# Sequence variants of a minibinder against a resolvase helix-turn-helix domain

The target was the helix-turn-helix domain of a bacterial resolvase family protein.

Target sequence: MASYTEDQLVRAIELYKDKANNGMRLRDILKETNVPSSALYSTIREQEVELQGKTKVTEYPNLEKALELYADRGSNGLTVNSIASKYGIPTSRLYLEIDIRGIKPRMKGRKYTEKDVHRAVDLYINRPTNGLKVKDILAQTSVTQTALYGELNRRGIVSIDKNKEQKDLNSLMRRKGNLDKAVELFIHKDTYGLTVTKILKIAKVSTTTLYGELRKRGYKID

Starting binder sequence: SVERRLARAHLRNNGGDRDEAYRRLESLVEAAERMSASAAYRAFMRLLNPELTEADVAGYEVTRKELDETLEGFEDALDAVLAQ

Predicted structure:
Amino acid sequence: MASYTEDQLVRAIELYKDKANNGMRLRDILKETNVPSSALYSTIREQEVELQGKTKVTEYPNLEKALELYADRGSNGLTVNSIASKYGIPTSRLYLEIDIRGIKPRMKGRKYTEKDVHRAVDLYINRPTNGLKVKDILAQTSVTQTALYGELNRRGIVSIDKNKEQKDLNSLMRRKGNLDKAVELFIHKDTYGLTVTKILKIAKVSTTTLYGELRKRGYKID
Amino acid sequence: SVERRLARAHLRNNGGDRDEAYRRLESLVEAAERMSASAAYRAFMRLLNPELTEADVAGYEVTRKELDETLEGFEDALDAVLAQ
Repeated sequence: MASYTEDQLVRAIELYKDKANNGMRLRDILKETNVPSSALYSTIREQEVELQGKTKVTEYPNLEKALELYADRGSNGLTVNSIASKYGIPTSRLYLEIDIRGIKPRMKGRKYTEKDVHRAVDLYINRPTNGLKVKDILAQTSVTQTALYGELNRRGIVSIDKNKEQKDLNSLMRRKGNLDKAVELFIHKDTYGLTVTKILKIAKVSTTTLYGELRKRGYKID
Repeated sequence: SVERRLARAHLRNNGGDRDEAYRRLESLVEAAERMSASAAYRAFMRLLNPELTEADVAGYEVTRKELDETLEGFEDALDAVLAQ
């Protein structure tokens, strides 16, 4: 470790004792004095230096109500962000309190937990590798299709509205089919005797769309 | 305080190694300057509770202000715990 002088350590202790007035974090003190953290902590303990740093404790009178709403999410469907907003509690504070207290949502008539839903999402994302169908995922995790797709929607993986989701997926699949065809025709255009203009017309895609996808797939376009 | 309890848990998670507990927090704080606020917060929650998976924290979203206040409060609490 870097060596340090007794004067450096004395200065570090003086800065620490005055921490409430000087605005320095411990990190700043260590950097300014070049003293190792272990030396400073050992000295604080040995000299029984008064602990510094707590500048405010914010109380949120509705915290317990917010935690009760979180525990009942299986029935009420509320997000952590909406609960935090409802009671004027910072979202970060609500996450910390949930975690430290180990609060798990109760599920109304359900045989699965929120962790089961997260596991189902992981299986869904890895379908190309694991070979599972959605039906297998639901059976294996005991979650409902609504719970799985609700969480996929919350993570932005799929759309919110099931009816809108199906419409959007159908539209995406049609467009993706045309694009896959365009890419194959382009890669082999010399073999097929095709110009790019003819490829775009046959596959019904734009130039921008085709070249964007080619770049995404790692093909060189010169 | 919640911060003190989390700081004690962090020390326990590091086997009582005060220097390692401090180094891991400082490493995160330094990295947080190069991350989005939400990504840094998710990493922070997983630092404090290793049982949390990436899926467990994936929906956590915070502002830069919330992140900075959280990290500052935790750093102060860890100072107090490590000085005991």

Every structure here, and every gain, loss or tie in binding, was computed rather than measured.

## Variant 1: p.Ala58Ser

The models suggested that p.Ala58Ser might leave the binder about as potent as the starting design. The start had no reliable placement on the target, and the new serine, in helix 4, found no lasting partner there. The start remained the current lead.

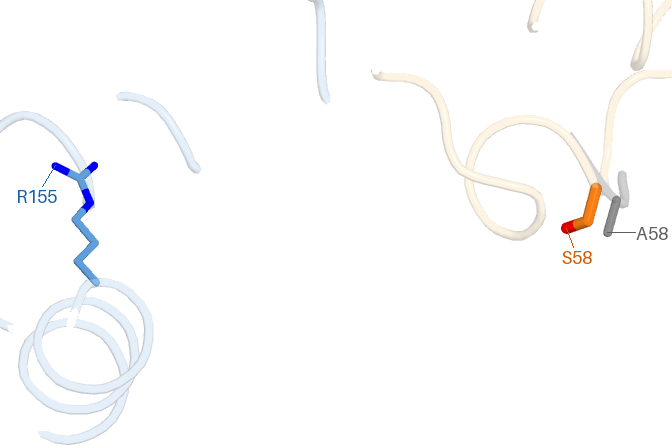
The p.Ala58Ser site with target Arg155, showing the old side chain in gray, the new one in orange and the target in blue. These views use one predicted model apiece and draw its polar contacts as dashes; the discussion ignores those that don't recur across predictions.

## Variant 2: p.Thr70Trp

Predicted affinity fell after p.Thr70Trp. This put a bulky ring in place of a small polar side chain in helix 5. Neither version docked convincingly, so contacts could not explain the drop, and threonine stayed.

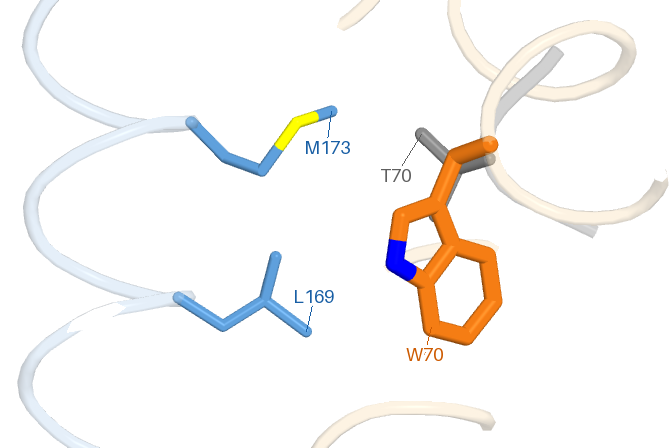
The p.Thr70Trp site with target Leu169 and Met173, the old binder laid onto the new pose.

## Variant 3: p.Ala55Thr

The p.Ala55Thr variant's affinity was estimated to be close to that of the current lead. Like the serine tried nearby in helix 4, the threonine made no consistent contact with the target. It was not kept.

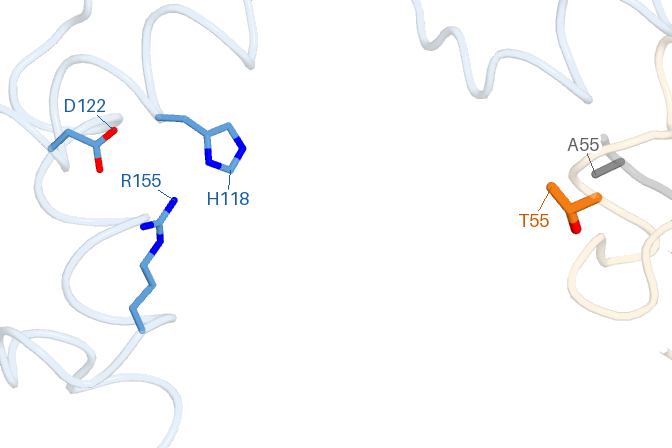
The p.Ala55Thr site with target His118, Asp122 and Arg155.

## Variant 4: p.Tyr41Phe

Swapping in p.Tyr41Phe was predicted to make a stronger binder. Where the start had no settled pose, the binder's Phe41, in helix 3, now rested against target Ser92 and Tyr95. Phenylalanine is tyrosine without the hydroxyl, so it may have fitted this surface without the cost of burying a polar group. This variant became the current lead.

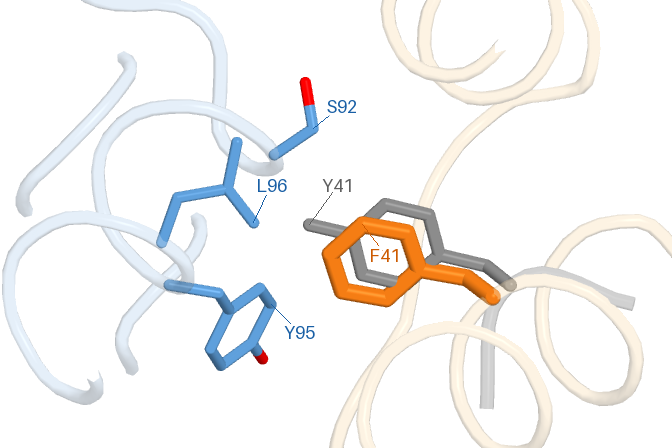
The p.Tyr41Phe site with target Ser92, Tyr95 and Leu96.

## Variant 5: p.Gln84Glu

In the models, p.Gln84Glu left the binder roughly as potent as the current lead. The binder's C-terminal glutamine had only grazed target Arg45 and Leu51, and glutamate held on to neither. The chain's tip seemed to contribute little, and glutamine stayed.

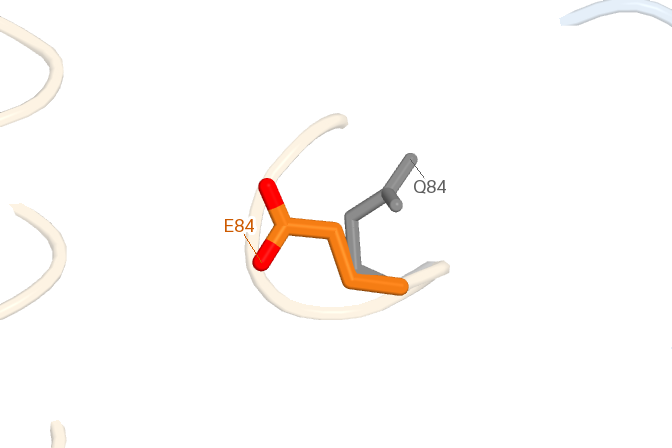
The p.Gln84Glu site, the old binder laid onto the new pose, with no target residue near enough to draw.

## Variant 6: p.Val29Ile

Computed affinity was essentially unchanged after p.Val29Ile. In helix 2, valine had just brushed target Arg27, and the larger isoleucine made fuller contact. Extra hydrocarbon against a flexible, charged side chain apparently added little, and the mutation was set aside.

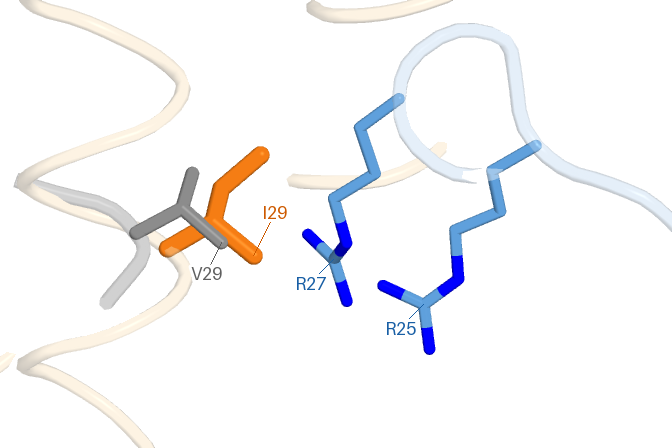
The p.Val29Ile site with target Arg25 and Arg27.

## Variant 7: p.Glu61Gly

The p.Glu61Gly variant's affinity was estimated to be far below that of the current lead. The binder's Glu61, in a loop, had hydrogen-bonded through its backbone to target Asn81, but with glycine the binder no longer docked reliably. Glycine has the same backbone bonding groups, so the likelier problem was that its flexibility loosened the loop. Glutamate stayed.

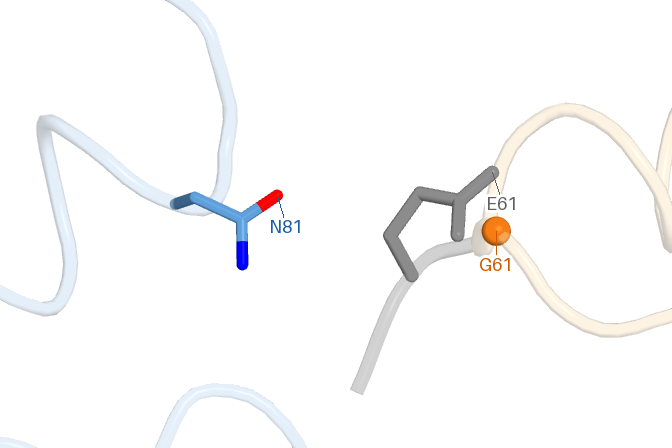
The p.Glu61Gly site with target Asn81, the variant laid onto the earlier pose.

## Variant 8: p.Gly59Ile

Introducing p.Gly59Ile was expected to leave a much weaker binder. In the same binder loop, the backbone of Gly59 had hydrogen-bonded to target Tyr95, whereas the isoleucine variant had no dependable pose. A branched side chain may have crowded the interface or ruled out a backbone shape open to glycine. The mutation was dropped.

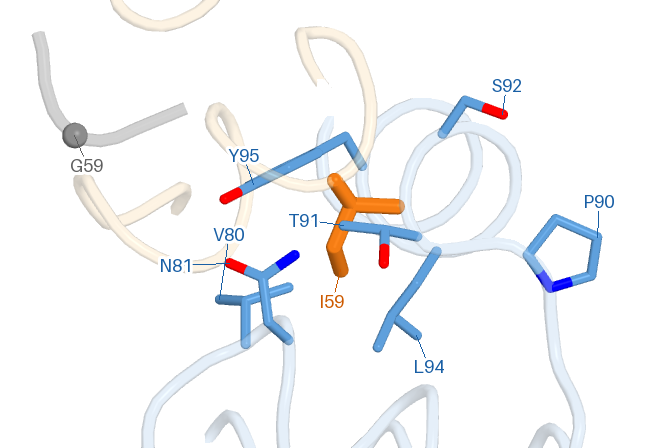
The p.Gly59Ile site with target residues including Asn81, Thr91 and Tyr95, the variant laid onto the earlier pose.

## Variant 9: p.Asp76Tyr

The predictions suggested that p.Asp76Tyr might leave potency about where it was. The aspartate in helix 5 had scarcely reached target Lys54, while tyrosine lay against target Tyr41 and Leu51 in a shifted pose. The binder's Glu33 gained salt bridges to target Arg25 and Arg27, but its Asp19 lost hydrogen bonds to target Ser37 and the Ser38 backbone. Gains and losses may have cancelled, and the current lead stood.

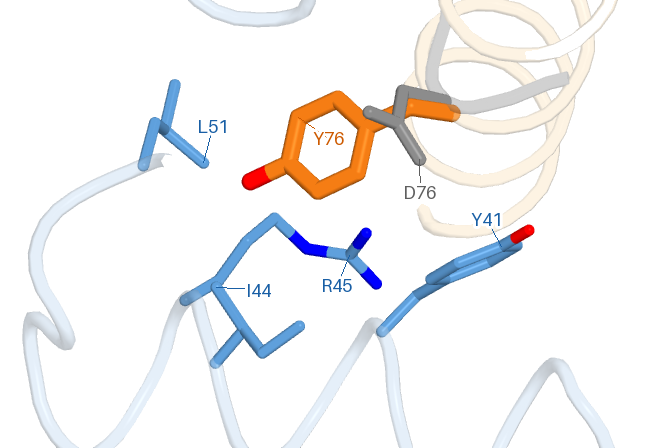
The p.Asp76Tyr site with target Tyr41, Ile44, Arg45 and Leu51, the old binder laid onto the new pose.

## Variant 10: p.Leu82Trp

Modelled affinity declined after p.Leu82Trp. Near the end of helix 5, leucine had sat against target Tyr41 and made a backbone hydrogen bond to target Arg45. Tryptophan kept neither contact, and the binder's Asp19 also let go of target Ser38. The ring was probably too large for this spot, and leucine stayed.

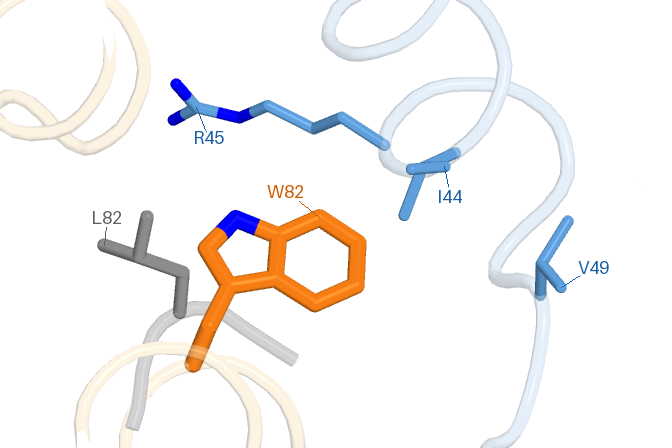
The p.Leu82Trp site with target Ile44, Arg45 and Val49, the old binder laid onto the new pose.

## Variant 11: p.Asp19Leu

The p.Asp19Leu variant's affinity was estimated to be lower than the current lead's. In helix 2, aspartate had hydrogen-bonded to target Ser37 and Ser38. Leucine, whose side chain cannot make such bonds, only skimmed Ser38. Rearranged contacts around target Leu26 apparently did not compensate, and the mutation was not kept.

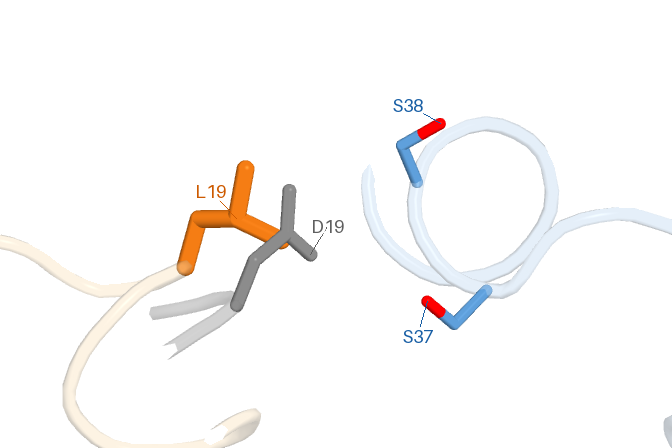
The p.Asp19Leu site with target Ser37 and Ser38.

## Variant 12: p.Asp79Phe

Swapping in p.Asp79Phe was predicted to give a far stronger binder. The aspartate in helix 5 had touched target Leu26 and hydrogen-bonded to target Tyr41. Phenylalanine nestled among target Tyr16, Leu26, Leu40, Tyr41 and Ile44, a largely hydrophobic patch that probably suited a nonpolar ring much better than a charge.

The pose also shifted. The binder's Arg18 now leaned on target Tyr41, and its Asp19 traded hydrogen bonds with target Ser37 and Ser38 for bonds to that same tyrosine. This variant, which also carried p.Tyr41Phe, became the current lead.

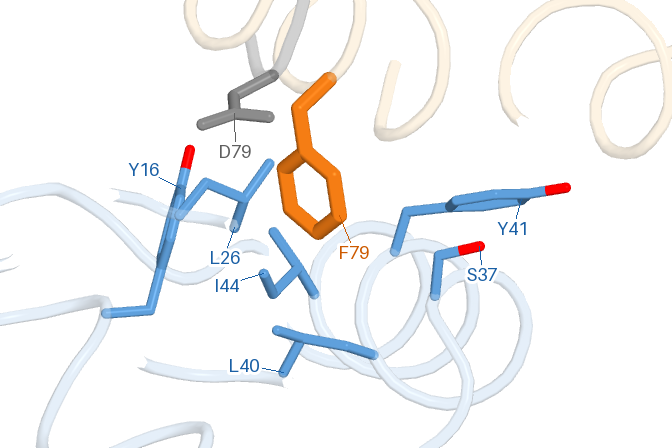
The p.Asp79Phe site with target Tyr16, Leu26, Ser37, Leu40, Tyr41 and Ile44.

## Variant 13: p.Phe79Met

As modelled, p.Phe79Met rendered the binder about as potent as the current lead. Methionine still reached target Leu26, Tyr41 and Ile44, though no longer Tyr16 or Leu40. The tie suggested that the patch called for a sizeable nonpolar side chain, aromatic or not. Phenylalanine was retained.

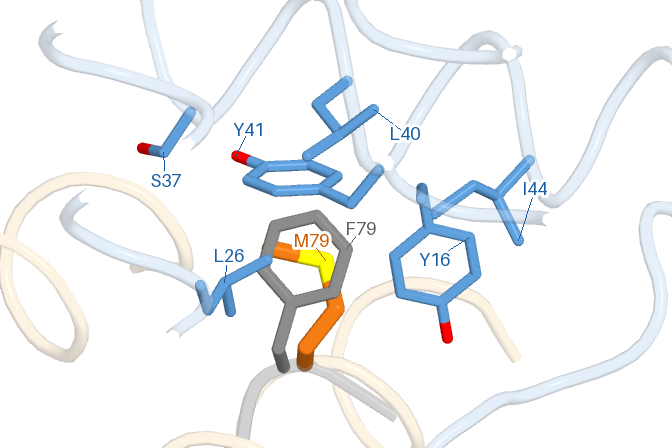
The p.Phe79Met site with target Tyr16, Leu26, Ser37, Leu40, Tyr41 and Ile44.

## Variant 14: p.Ala9Arg

Predicted affinity improved after p.Ala9Arg. Alanine in helix 1 had made no stable contact, whereas arginine formed a salt bridge with target Asp99 and lay against target Ile100. Its long stem and positive tip plausibly suited this pairing of nonpolar and acidic neighbors. The mutation joined both phenylalanines in the current lead.

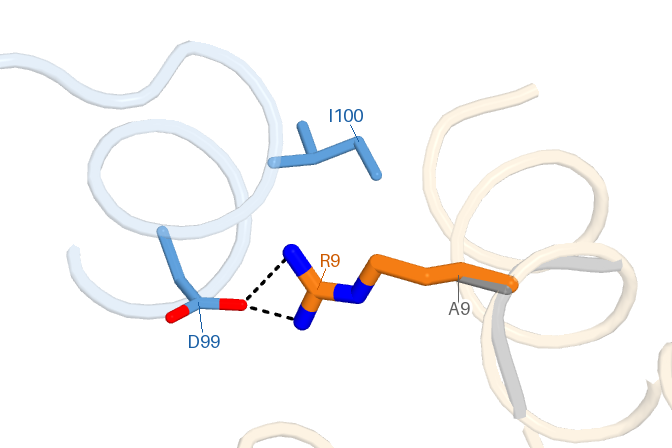
The p.Ala9Arg site with target Asp99 and Ile100.

## Variant 15: p.Glu66Leu

The p.Glu66Leu variant's affinity was estimated to be much lower than the current lead's. In helix 5, glutamate had fitted against target Pro90 and Thr91 and hydrogen-bonded to the Thr91 backbone. Leucine kept only the proline contact. The pose shifted, and the binder's Val2 and Arg9 lost touch with target Ile100, suggesting that the hydrogen bond had helped hold the binder in register. Glutamate stayed.

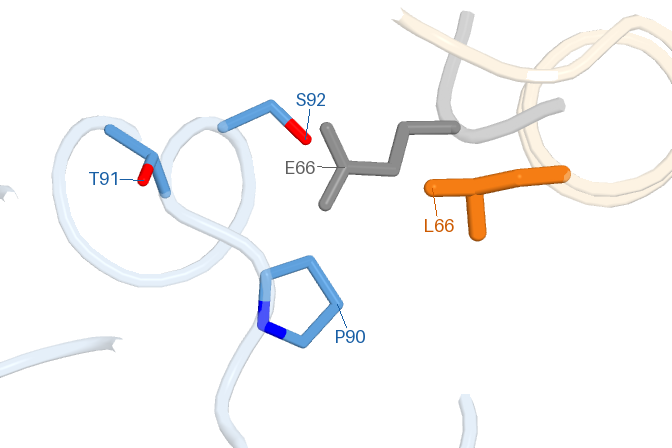
The p.Glu66Leu site with target Pro90, Thr91 and Ser92.

## Variant 16: p.Ala83Leu

Introducing p.Ala83Leu was expected to weaken binding. At the end of helix 5, alanine had already tucked against target Tyr41 and Ile44. Leucine also reached target Arg45, but the binder's Leu82 lost its backbone hydrogen bond to that arginine. The added bulk may have disturbed more than it contributed, and alanine stayed.

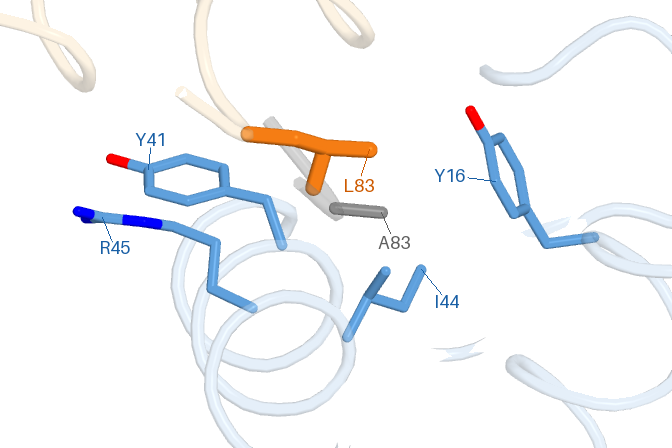
The p.Ala83Leu site with target Tyr16, Tyr41, Ile44 and Arg45.

## The design with p.Ala9Arg, p.Tyr41Phe and p.Asp79Phe

Variant 14 was the best design overall, with a confidently modelled interface and predicted binding far stronger than the start's.

Final binder sequence: SVERRLARRHLRNNGGDRDEAYRRLESLVEAAERMSASAAFRAFMRLLNPELTEADVAGYEVTRKELDETLEGFEDALFAVLAQ

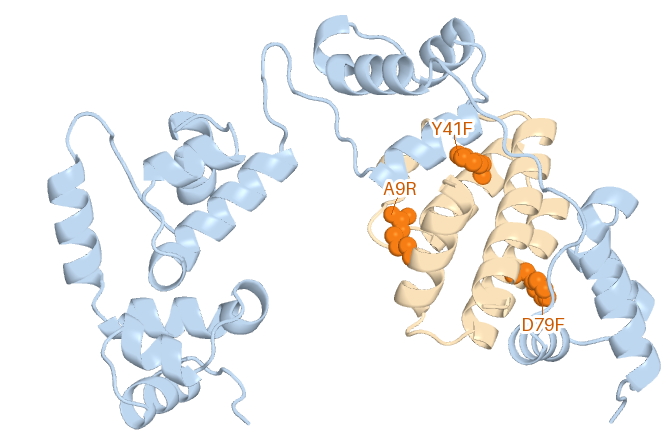
The whole final complex, with the target in pale blue, the binder in pale orange and the side chains that differ from the start as orange spheres.

## What this target wants from a binder

The predictions favored a binder that covered two surfaces. On the first, around target Leu26, Tyr41 and Ile44, they preferred a sizeable nonpolar side chain at binder position 79, where phenylalanine and methionine did about equally well. Alongside it, the binder's Leu82 and Ala83 fared better than bulkier replacements, and its hydrogen-bonding Asp19 fared better than leucine.

On the second, from target Pro90 to Ile100, they favored phenylalanine over tyrosine at binder position 41, arginine at 9 to pair with target Asp99, and glutamate at 66 to bond with the target backbone. The binder's Gly59 and Glu61 supplied backbone hydrogen bonds to target Tyr95 and Asn81.

The models argued against changing the flexibility of that binder loop, replacing hydrogen-bonding carboxylates with leucine, crowding positions 82 and 83, or pointing an aspartate into the hydrophobic patch. Added hydrophobicity seemed to pay only where the target offered a matching surface and room to hold it.